User: The target is HcaR, the transcriptional activator of the hca operon, from Actinomycetes; the chain shown may be only one domain of it. The binder is a 93-residue minibinder.
Target sequence: METRELRYFVAVAEELHFGRAAERLGIAQPPLSRTITQLERRLGVALLERTSRKVSLTEAGSVLLDEGRAILGALAAAERRTQGAATSRPSLVLATKAGASGELVAKLLDAYAAEEGAVTVELLLCERQPQRTLHDGEADVALLHLPFDSIAGLDTEILHTEGQIAILPTSHPLAAKPHVRMAEVCSLPELPIARWPGPGGVYPEGAGAEVRSQTQLFQLIALGRTTVVMPESCRANLLEGLAAVPVLDAPAVTTVIAWPPHSRSRALADLIRVATRL
Starting binder: MEEVRKLLKELKELSEDGDYSEDELFEIIEEIYEKIKDDMSSDQFMQRLDIGDDFLSLVFVYDPEDGVWHAFLYFHAGDFYFRLFYFEIVPRN

The two are predicted to dock like this:
Amino acid sequence: METRELRYFVAVAEELHFGRAAERLGIAQPPLSRTITQLERRLGVALLERTSRKVSLTEAGSVLLDEGRAILGALAAAERRTQGAATSRPSLVLATKAGASGELVAKLLDAYAAEEGAVTVELLLCERQPQRTLHDGEADVALLHLPFDSIAGLDTEILHTEGQIAILPTSHPLAAKPHVRMAEVCSLPELPIARWPGPGGVYPEGAGAEVRSQTQLFQLIALGRTTVVMPESCRANLLEGLAAVPVLDAPAVTTVIAWPPHSRSRALADLIRVATRL
Amino acid sequence: MEEVRKLLKELKELSEDGDYSEDELFEIIEEIYEKIKDDMSSDQFMQRLDIGDDFLSLVFVYDPEDGVWHAFLYFHAGDFYFRLFYFEIVPRN
Repeated sequence: METRELRYFVAVAEELHFGRAAERLGIAQPPLSRTITQLERRLGVALLERTSRKVSLTEAGSVLLDEGRAILGALAAAERRTQGAATSRPSLVLATKAGASGELVAKLLDAYAAEEGAVTVELLLCERQPQRTLHDGEADVALLHLPFDSIAGLDTEILHTEGQIAILPTSHPLAAKPHVRMAEVCSLPELPIARWPGPGGVYPEGAGAEVRSQTQLFQLIALGRTTVVMPESCRANLLEGLAAVPVLDAPAVTTVIAWPPHSRSRALADLIRVATRL
Repeated sequence: MEEVRKLLKELKELSEDGDYSEDELFEIIEEIYEKIKDDMSSDQFMQRLDIGDDFLSLVFVYDPEDGVWHAFLYFHAGDFYFRLFYFEIVPRN
């Protein structure tokens, strides 16, 4: 099994779409599909199940995805360590979602910079799925949010847990309450829960506004068209005219610091130690 | 635990086909609850199934004021997609 075959398989397994995987890899789809078929024949197992509409992993495919992520991550880390030895400019790359955990990131980096032997920490701001940057070797460490992000194949430490808030116009009667329940938020015919796009840009059924960004969402809420339940820390991003009301029975959101298994970086270990002591 | 894992897989497969009702989801979620309820040791308990980049998170949150569990079902499939389903489970005596 060659690293190119593994890289192609991991891309398809992560995208579950040959066209998107081919675009991500910068290749045409026919050679991608052929490489996956040849890999399956060489291994003697099916890695993917394909229908006219979707691609999914077999059990063997799930095993190879996990193992493949670890191998490719180790390869990328070895390349970075080799390059770092030549340039003598050690650094860590921390991945996080844009617009999330900004206060925590600032606090973490300030505390880490005070440590003896601290190296430069570069931020990689992700629009989606920061855990992919760990598997691809683009980042050394990431902040992830359960239950919304996957931690499959990663080592983690819990940093903190927070509740969720309903975002409402300040004029709404619920905005004056000290807290609400999910049933109260979900039963507002005048402010249906906003809908985010699914795979291929398809929105789920519902009465709520179709949204593509937090900025659009907050504007629609201010216009009295929709509402949302989201982590408490998003309160820092609110526009004027919006209120945040705790939702007592919403699931807690847990921020974890995550990294590839078998990392041997002393700088990473120090960063994680600092993170767990905040 | 094998039974719970099979039910989680059923739940994910049902959601992926896009041909489901909330009642069908609830029946599976209630069965999962019944199998794990004696092992729930905190006011919040999560079951998780990861397959490739897709995952399902089923989170139970206890409400002591009403004496019920709230079940939250999250799906993430591909880019930015997740769906929140919300159910209430009244414990049986």
What does the site look like?

Advisor: It mixes greasy and charged patches. The target's P147, F148, M182, L248 and P251 offer hydrophobic surface, R69, R132 and R181 are positive, and E14, E15, E127, D149 and D249 are negative. The binder meets it mostly with its four strands: V59, V61, F72 and Y74 cover the greasy part, while D63, E65 and D66 form salt bridges with the target's R181. Poses and outcomes here are all computed, not measured, so experiments could tell a different story.

User: The first trial changes D63, on strand 2, to tryptophan. Would the D63W variant be preferred over the starting design for engaging the target?

Advisor: Yes, it is predicted to bind better, and D63W becomes the current lead. D63 has a salt bridge with the target's R181 but also sits near D249, another negative charge. W63 gives up the salt bridge and lies against R181, L248 and D249. A likely reason is that the edit removes a like-charge clash and adds hydrophobic contact, while the binder's E65 and D66 were already placed to serve R181.

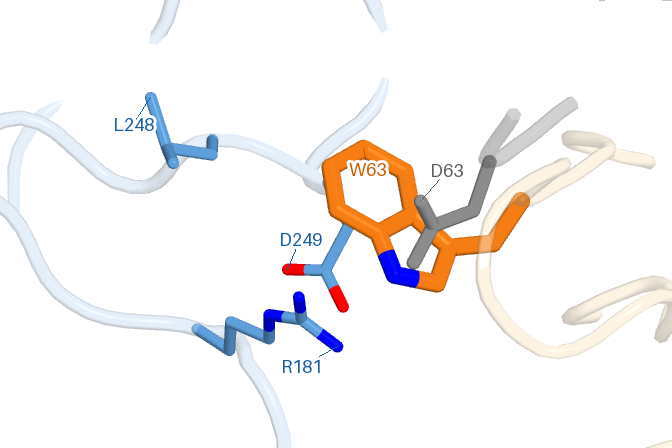
Close-up of D63W, with the old side chain gray, the new one orange and the target's R181, L248 and D249 blue. Each close-up shows one of several predicted models, with close polar atoms joined by dashes; the text follows the consensus of the predictions, so the two can differ.

User: Next is F75L, on strand 3. Is the interaction with the target likely to be reinforced by this edit?

Advisor: No, it is likely undermined, and by a large margin, so the current lead stays. F75 has only a marginal contact with the target's P199, and with L75 the model no longer settles on a reliable pose. So small a lost contact doesn't explain so large a predicted drop.

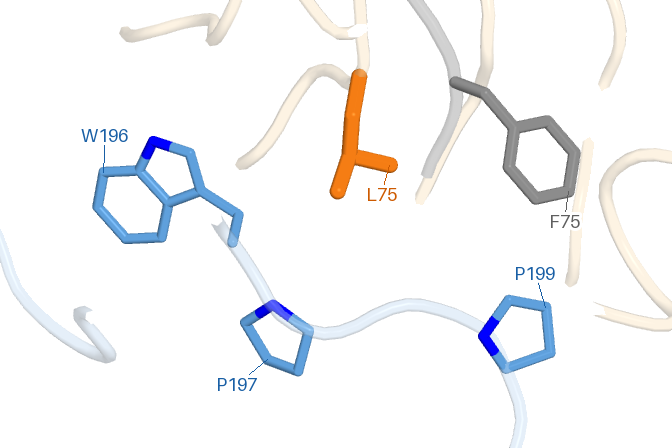
Close-up of F75L, with the variant laid onto the earlier design's pose beside the target's W196, P197 and P199.

User: Now three edits arrive together: S15Y on helix 1, F80G in a loop and R83N on strand 4. Does the S15Y, F80G, R83N variant hold on to the target more tightly?

Advisor: Seemingly yes, by prediction, and all three edits are carried forward. S15 had no steady contact, whereas Y15 rests on the target's P199. F80 gives up its place against P197, and G80 has little contact of its own. R83 touched P204; N83 keeps that contact, adds W196, and its side chain hydrogen-bonds to W196's backbone. The pose also shifts, costing Q44 its contacts with P251 and A252. The trial can't say which edit deserves the credit.

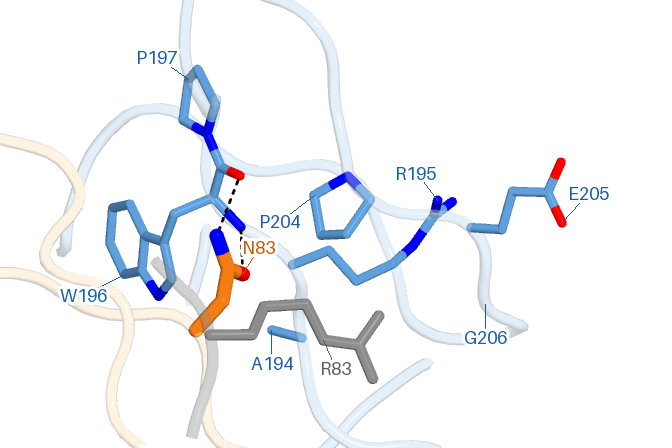
Close-up of R83N, with target residues including W196, P197 and P204.

User: D79, in the loop after strand 3, becomes serine. Is the D79S variant predicted to strengthen or weaken binding to the target?

Advisor: Neither; predicted binding stays about the same, and the current lead is kept. D79 sits near the target's E127, a like charge, and S79 has only slight contact there. Relieving that repulsion might be expected to help, but the pose shifts as well: Q44 regains P251 and A252, while R48 loses its packing against P147 and F55 its contact with P199. These changes may roughly cancel.

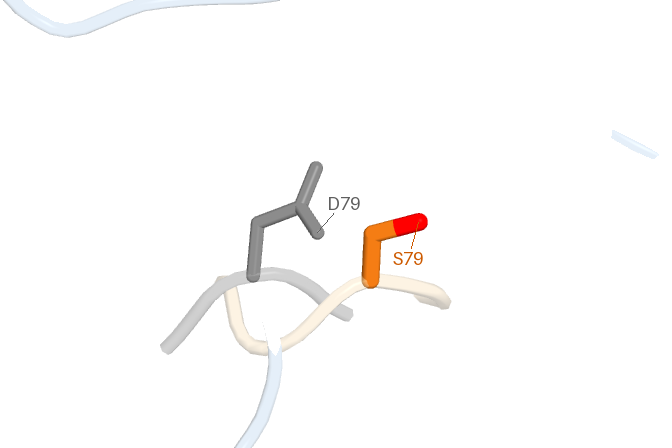
Close-up of D79S, with the old binder laid onto the new pose and no target residue near enough to be drawn.

User: One residue earlier, at the end of strand 3, G78 becomes glutamine. With G78Q, is binding to the target tightened or loosened?

Advisor: Loosened, by the look of the prediction, and severely; the edit is dropped. G78 makes only a faint contact with the target's R128, and with Q78 no dependable pose emerges. The contacts don't show why. One possibility is that this spot has little room for a side chain.

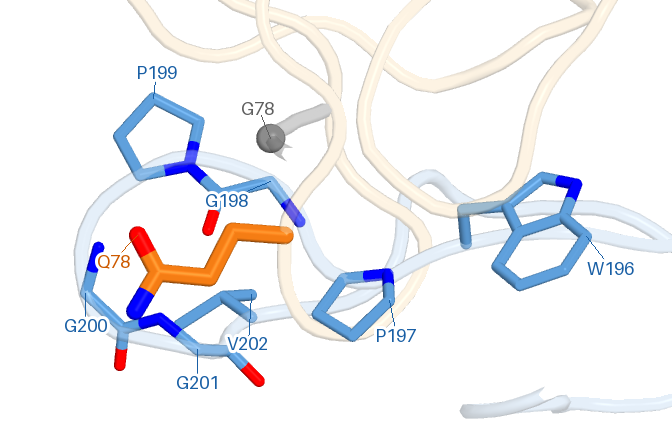
Close-up of G78Q, with the variant laid onto the earlier design's pose near target residues including W196, P197 and P199.

User: R48, on strand 1, becomes glutamine. Does R48Q hurt or help the binder's binding to the target?

Advisor: It helps, according to the prediction, and R48Q joins the current lead. R48's side chain hydrogen-bonds to the backbone of the target's P147 and lies against that residue. Q48 keeps the hydrogen bond, adds one to the backbone of D149 and touches S150. Q44 also recovers P251 and its hydrogen bond to A252's backbone. A neutral, polar side chain seems to suit this stretch of exposed backbone, where a full charge isn't needed.

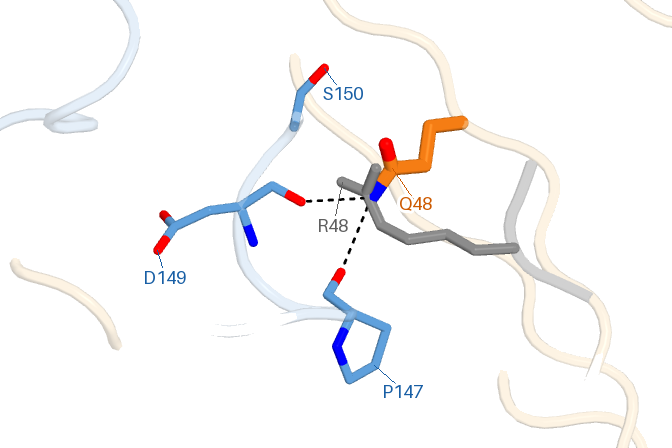
Close-up of R48Q, with the old binder laid onto the new pose and the target's P147, D149 and S150 drawn.

User: On strand 4, Y86 becomes tryptophan. Would the Y86W variant be preferred over the current lead for engaging the target?

Advisor: No; neither is predicted to bind better, so Y86 stays. Y86 lies against the target's M182 and C186, and W86 keeps both and adds A183. Elsewhere, H70 loses its hydrogen bond to D249. Either aromatic ring appears to fit this patch, and the extra contact may be offset by the lost bond.

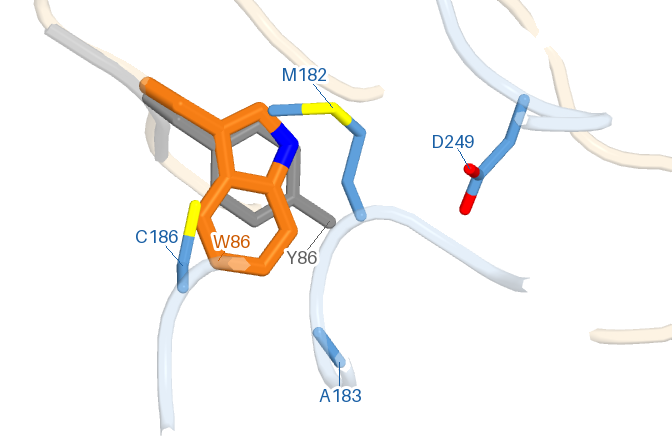
Close-up of Y86W, with the target's M182, A183, C186 and D249.

User: Back at position 63, tryptophan gives way to isoleucine. Is the interaction with the target likely to be reinforced by W63I?

Advisor: No, it is likely left as is, and the current lead keeps W63. W63 reaches the target's R181, L248 and D249; I63 touches only D249, and H70 loses its contacts with D249. Since the predicted outcome barely moves, the position seems to accept a smaller hydrophobic side chain, even with fewer contacts.

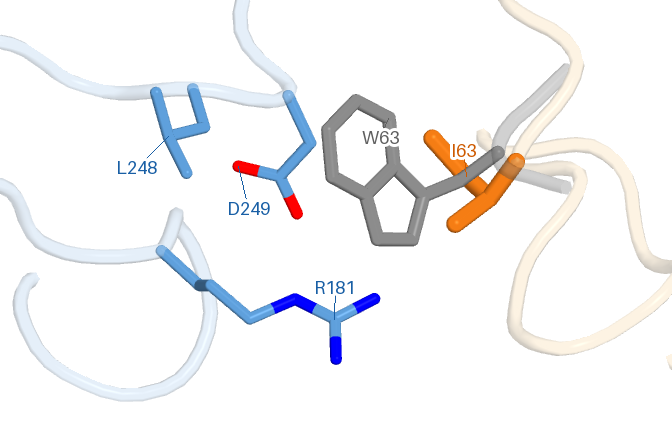
Close-up of W63I, with the target's R181, L248 and D249.

User: G52, in the loop after strand 1, becomes tryptophan. Does the G52W variant hold on to the target more tightly?

Advisor: Seemingly not; its grip is predicted to loosen, and G52 is retained. G52's own backbone hydrogen-bonds to the target's R132. W52 has no steady contact, and the pose shifts: Q48 loses S150, Q44 loses A252 and D50 loses its hydrogen bond to Q131. The bulky ring probably disturbs a loop that works through its backbone.

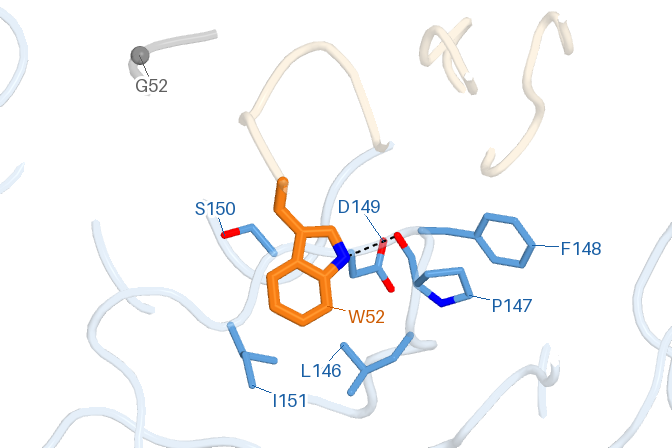
Close-up of G52W, with the old binder laid onto the new pose near target residues including P147, F148 and D149.

User: G80, in the loop before strand 4, becomes tryptophan. Is the G80W variant predicted to strengthen or weaken binding to the target?

Advisor: It is predicted to weaken it, by a wide margin, so G80 remains. G80 has only slight contact with the target's K97, while W80 lies against K97, A100, H145, M230 and P231. Yet the pose shifts: Y15 leaves P199, and Q48 trades its hydrogen bonds to the backbones of P147 and D149 for one to F148's. The new local contacts apparently don't repay what is disturbed elsewhere.

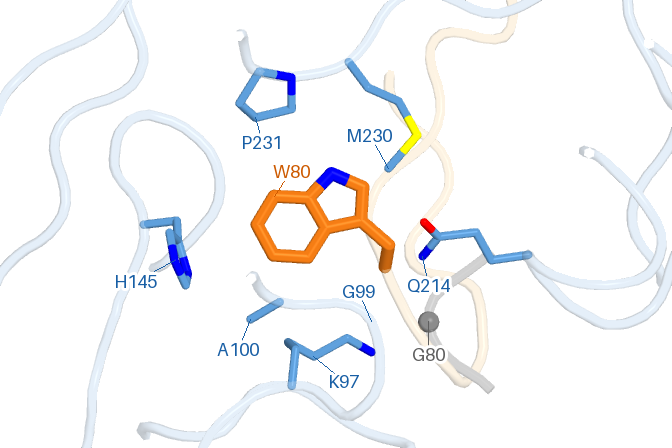
Close-up of G80W, with target residues including K97, A100, H145, M230 and P231.

User: I51, at the end of strand 1, becomes glutamine. With I51Q, is binding to the target tightened or loosened?

Advisor: Seemingly neither, by prediction, and the current lead is unchanged. I51 has only light contact with the target's A13 and L16, and Q51 has no lasting one. With so little at stake, a swap from greasy to polar probably matters little here.

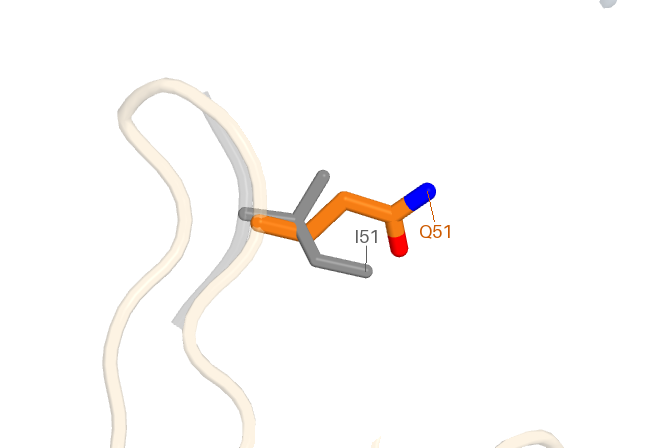
Close-up of I51Q, with the old binder laid onto the new pose and no target residue near enough to be drawn.

User: Position 63 again, this time with a polar side chain in place of tryptophan. Does W63Q hurt or help the binder's binding to the target?

Advisor: It hurts, according to the prediction, and W63 stays. Q63 keeps D249 but loses R181 and L248. Q48 also loses its hydrogen bond to P147's backbone, and H70 its bond to D249. I63 has the same single contact at this position yet holds level, so the likely difference is polarity: this spot seems to favor a hydrophobic side chain.

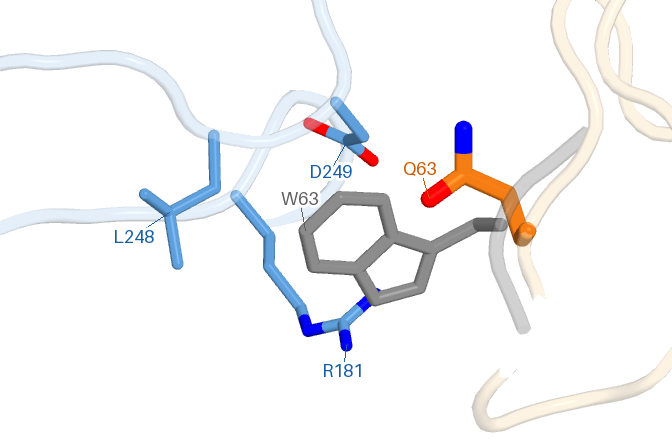
Close-up of W63Q, with the target's R181, L248 and D249.

User: Near the start of helix 1, E2 becomes arginine. Would the E2R variant be preferred over the current lead for engaging the target?

Advisor: No; neither is predicted to bind better, and E2 is kept. Neither E2 nor R2 has a steady contact with the target, so even a reversal of charge has little to act on. H70 does lose its contacts with D249, without a visible effect on the predicted outcome.

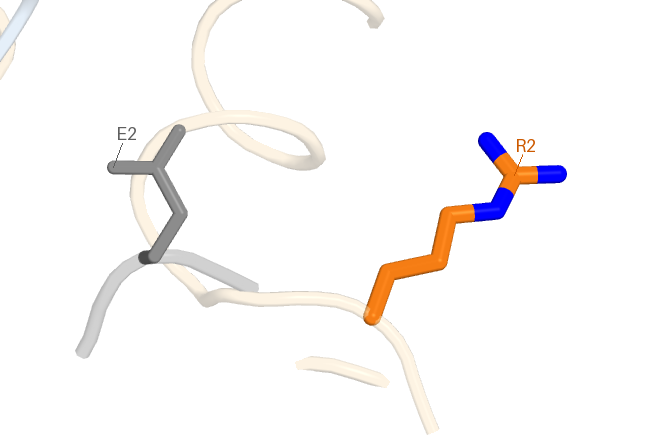
Close-up of E2R, with the old binder laid onto the new pose and no target residue near enough to be drawn.

User: On strand 4, F82 becomes lysine. Is the interaction with the target likely to be reinforced by F82K?

Advisor: No, it is likely undermined, and heavily, so F82 stays. Both side chains lie against the target's F148, but a charged lysine is probably a poorer partner for that ring than phenylalanine. Further off, D50 loses its salt bridge with R132 and its hydrogen bond to Q131, and G52 loses its backbone bond to R132.

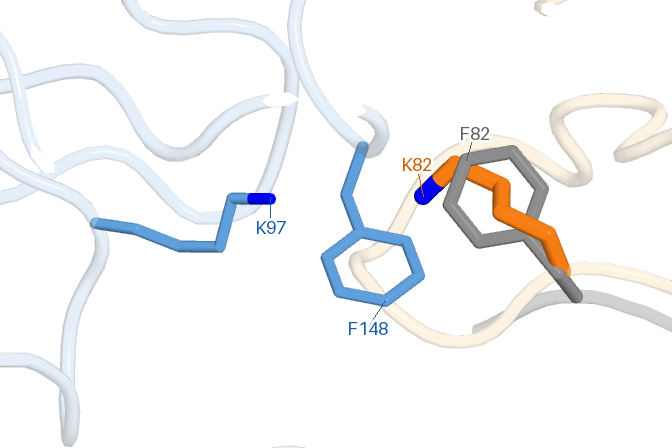
Close-up of F82K, with the target's K97 and F148.

User: Which design is best overall?

Advisor: The lead after R48Q, which carries S15Y, R48Q, D63W, F80G and R83N. It is predicted to bind far better than the starting design, with a confidently modelled interface.
Final binder: MEEVRKLLKELKELYEDGDYSEDELFEIIEEIYEKIKDDMSSDQFMQQLDIGDDFLSLVFVYWPEDGVWHAFLYFHAGDGYFNLFYFEIVPRN

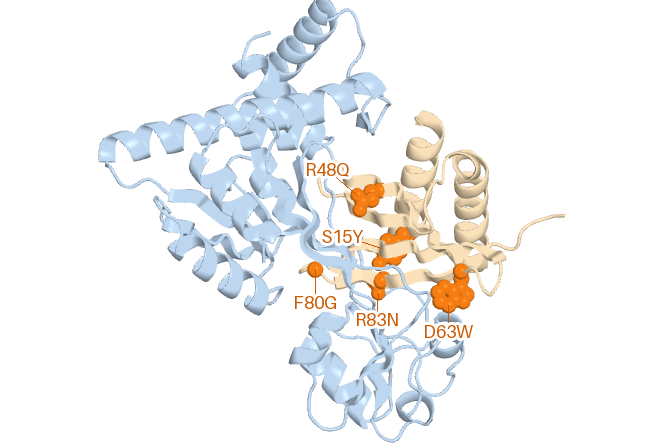
The whole final complex, with the target pale blue, the binder pale orange and the side chains that differ from the start as orange spheres.

User: So what does this target want from a binder?

Advisor: The predictions favor a hydrophobic center with polar contacts around it. V59, V61, F72 and Y74 cover the target's P147, F148, M182 and P251, and F82 should stay aromatic rather than become lysine. Position 63 wants a hydrophobic side chain: tryptophan and isoleucine come out level, while glutamine and the original aspartate do worse. Position 86 takes tyrosine or tryptophan.

Around that center, position 48 favors neutral glutamine over arginine for reaching the target's backbone. Q44 does similar work at A252, D50 pairs with R132, and D66 with R181. Y15 against P199 and N83 at W196 look useful, but they arrived together with F80G, so their separate worth is unknown.

What to avoid is bulk at G52 and G80, glutamine at G78, and leucine at F75, even though some of these residues hardly meet the target. Added contacts are no guarantee either, as G80W shows. The edits tried at positions 2, 51 and 79 change little, so they offer less to gain.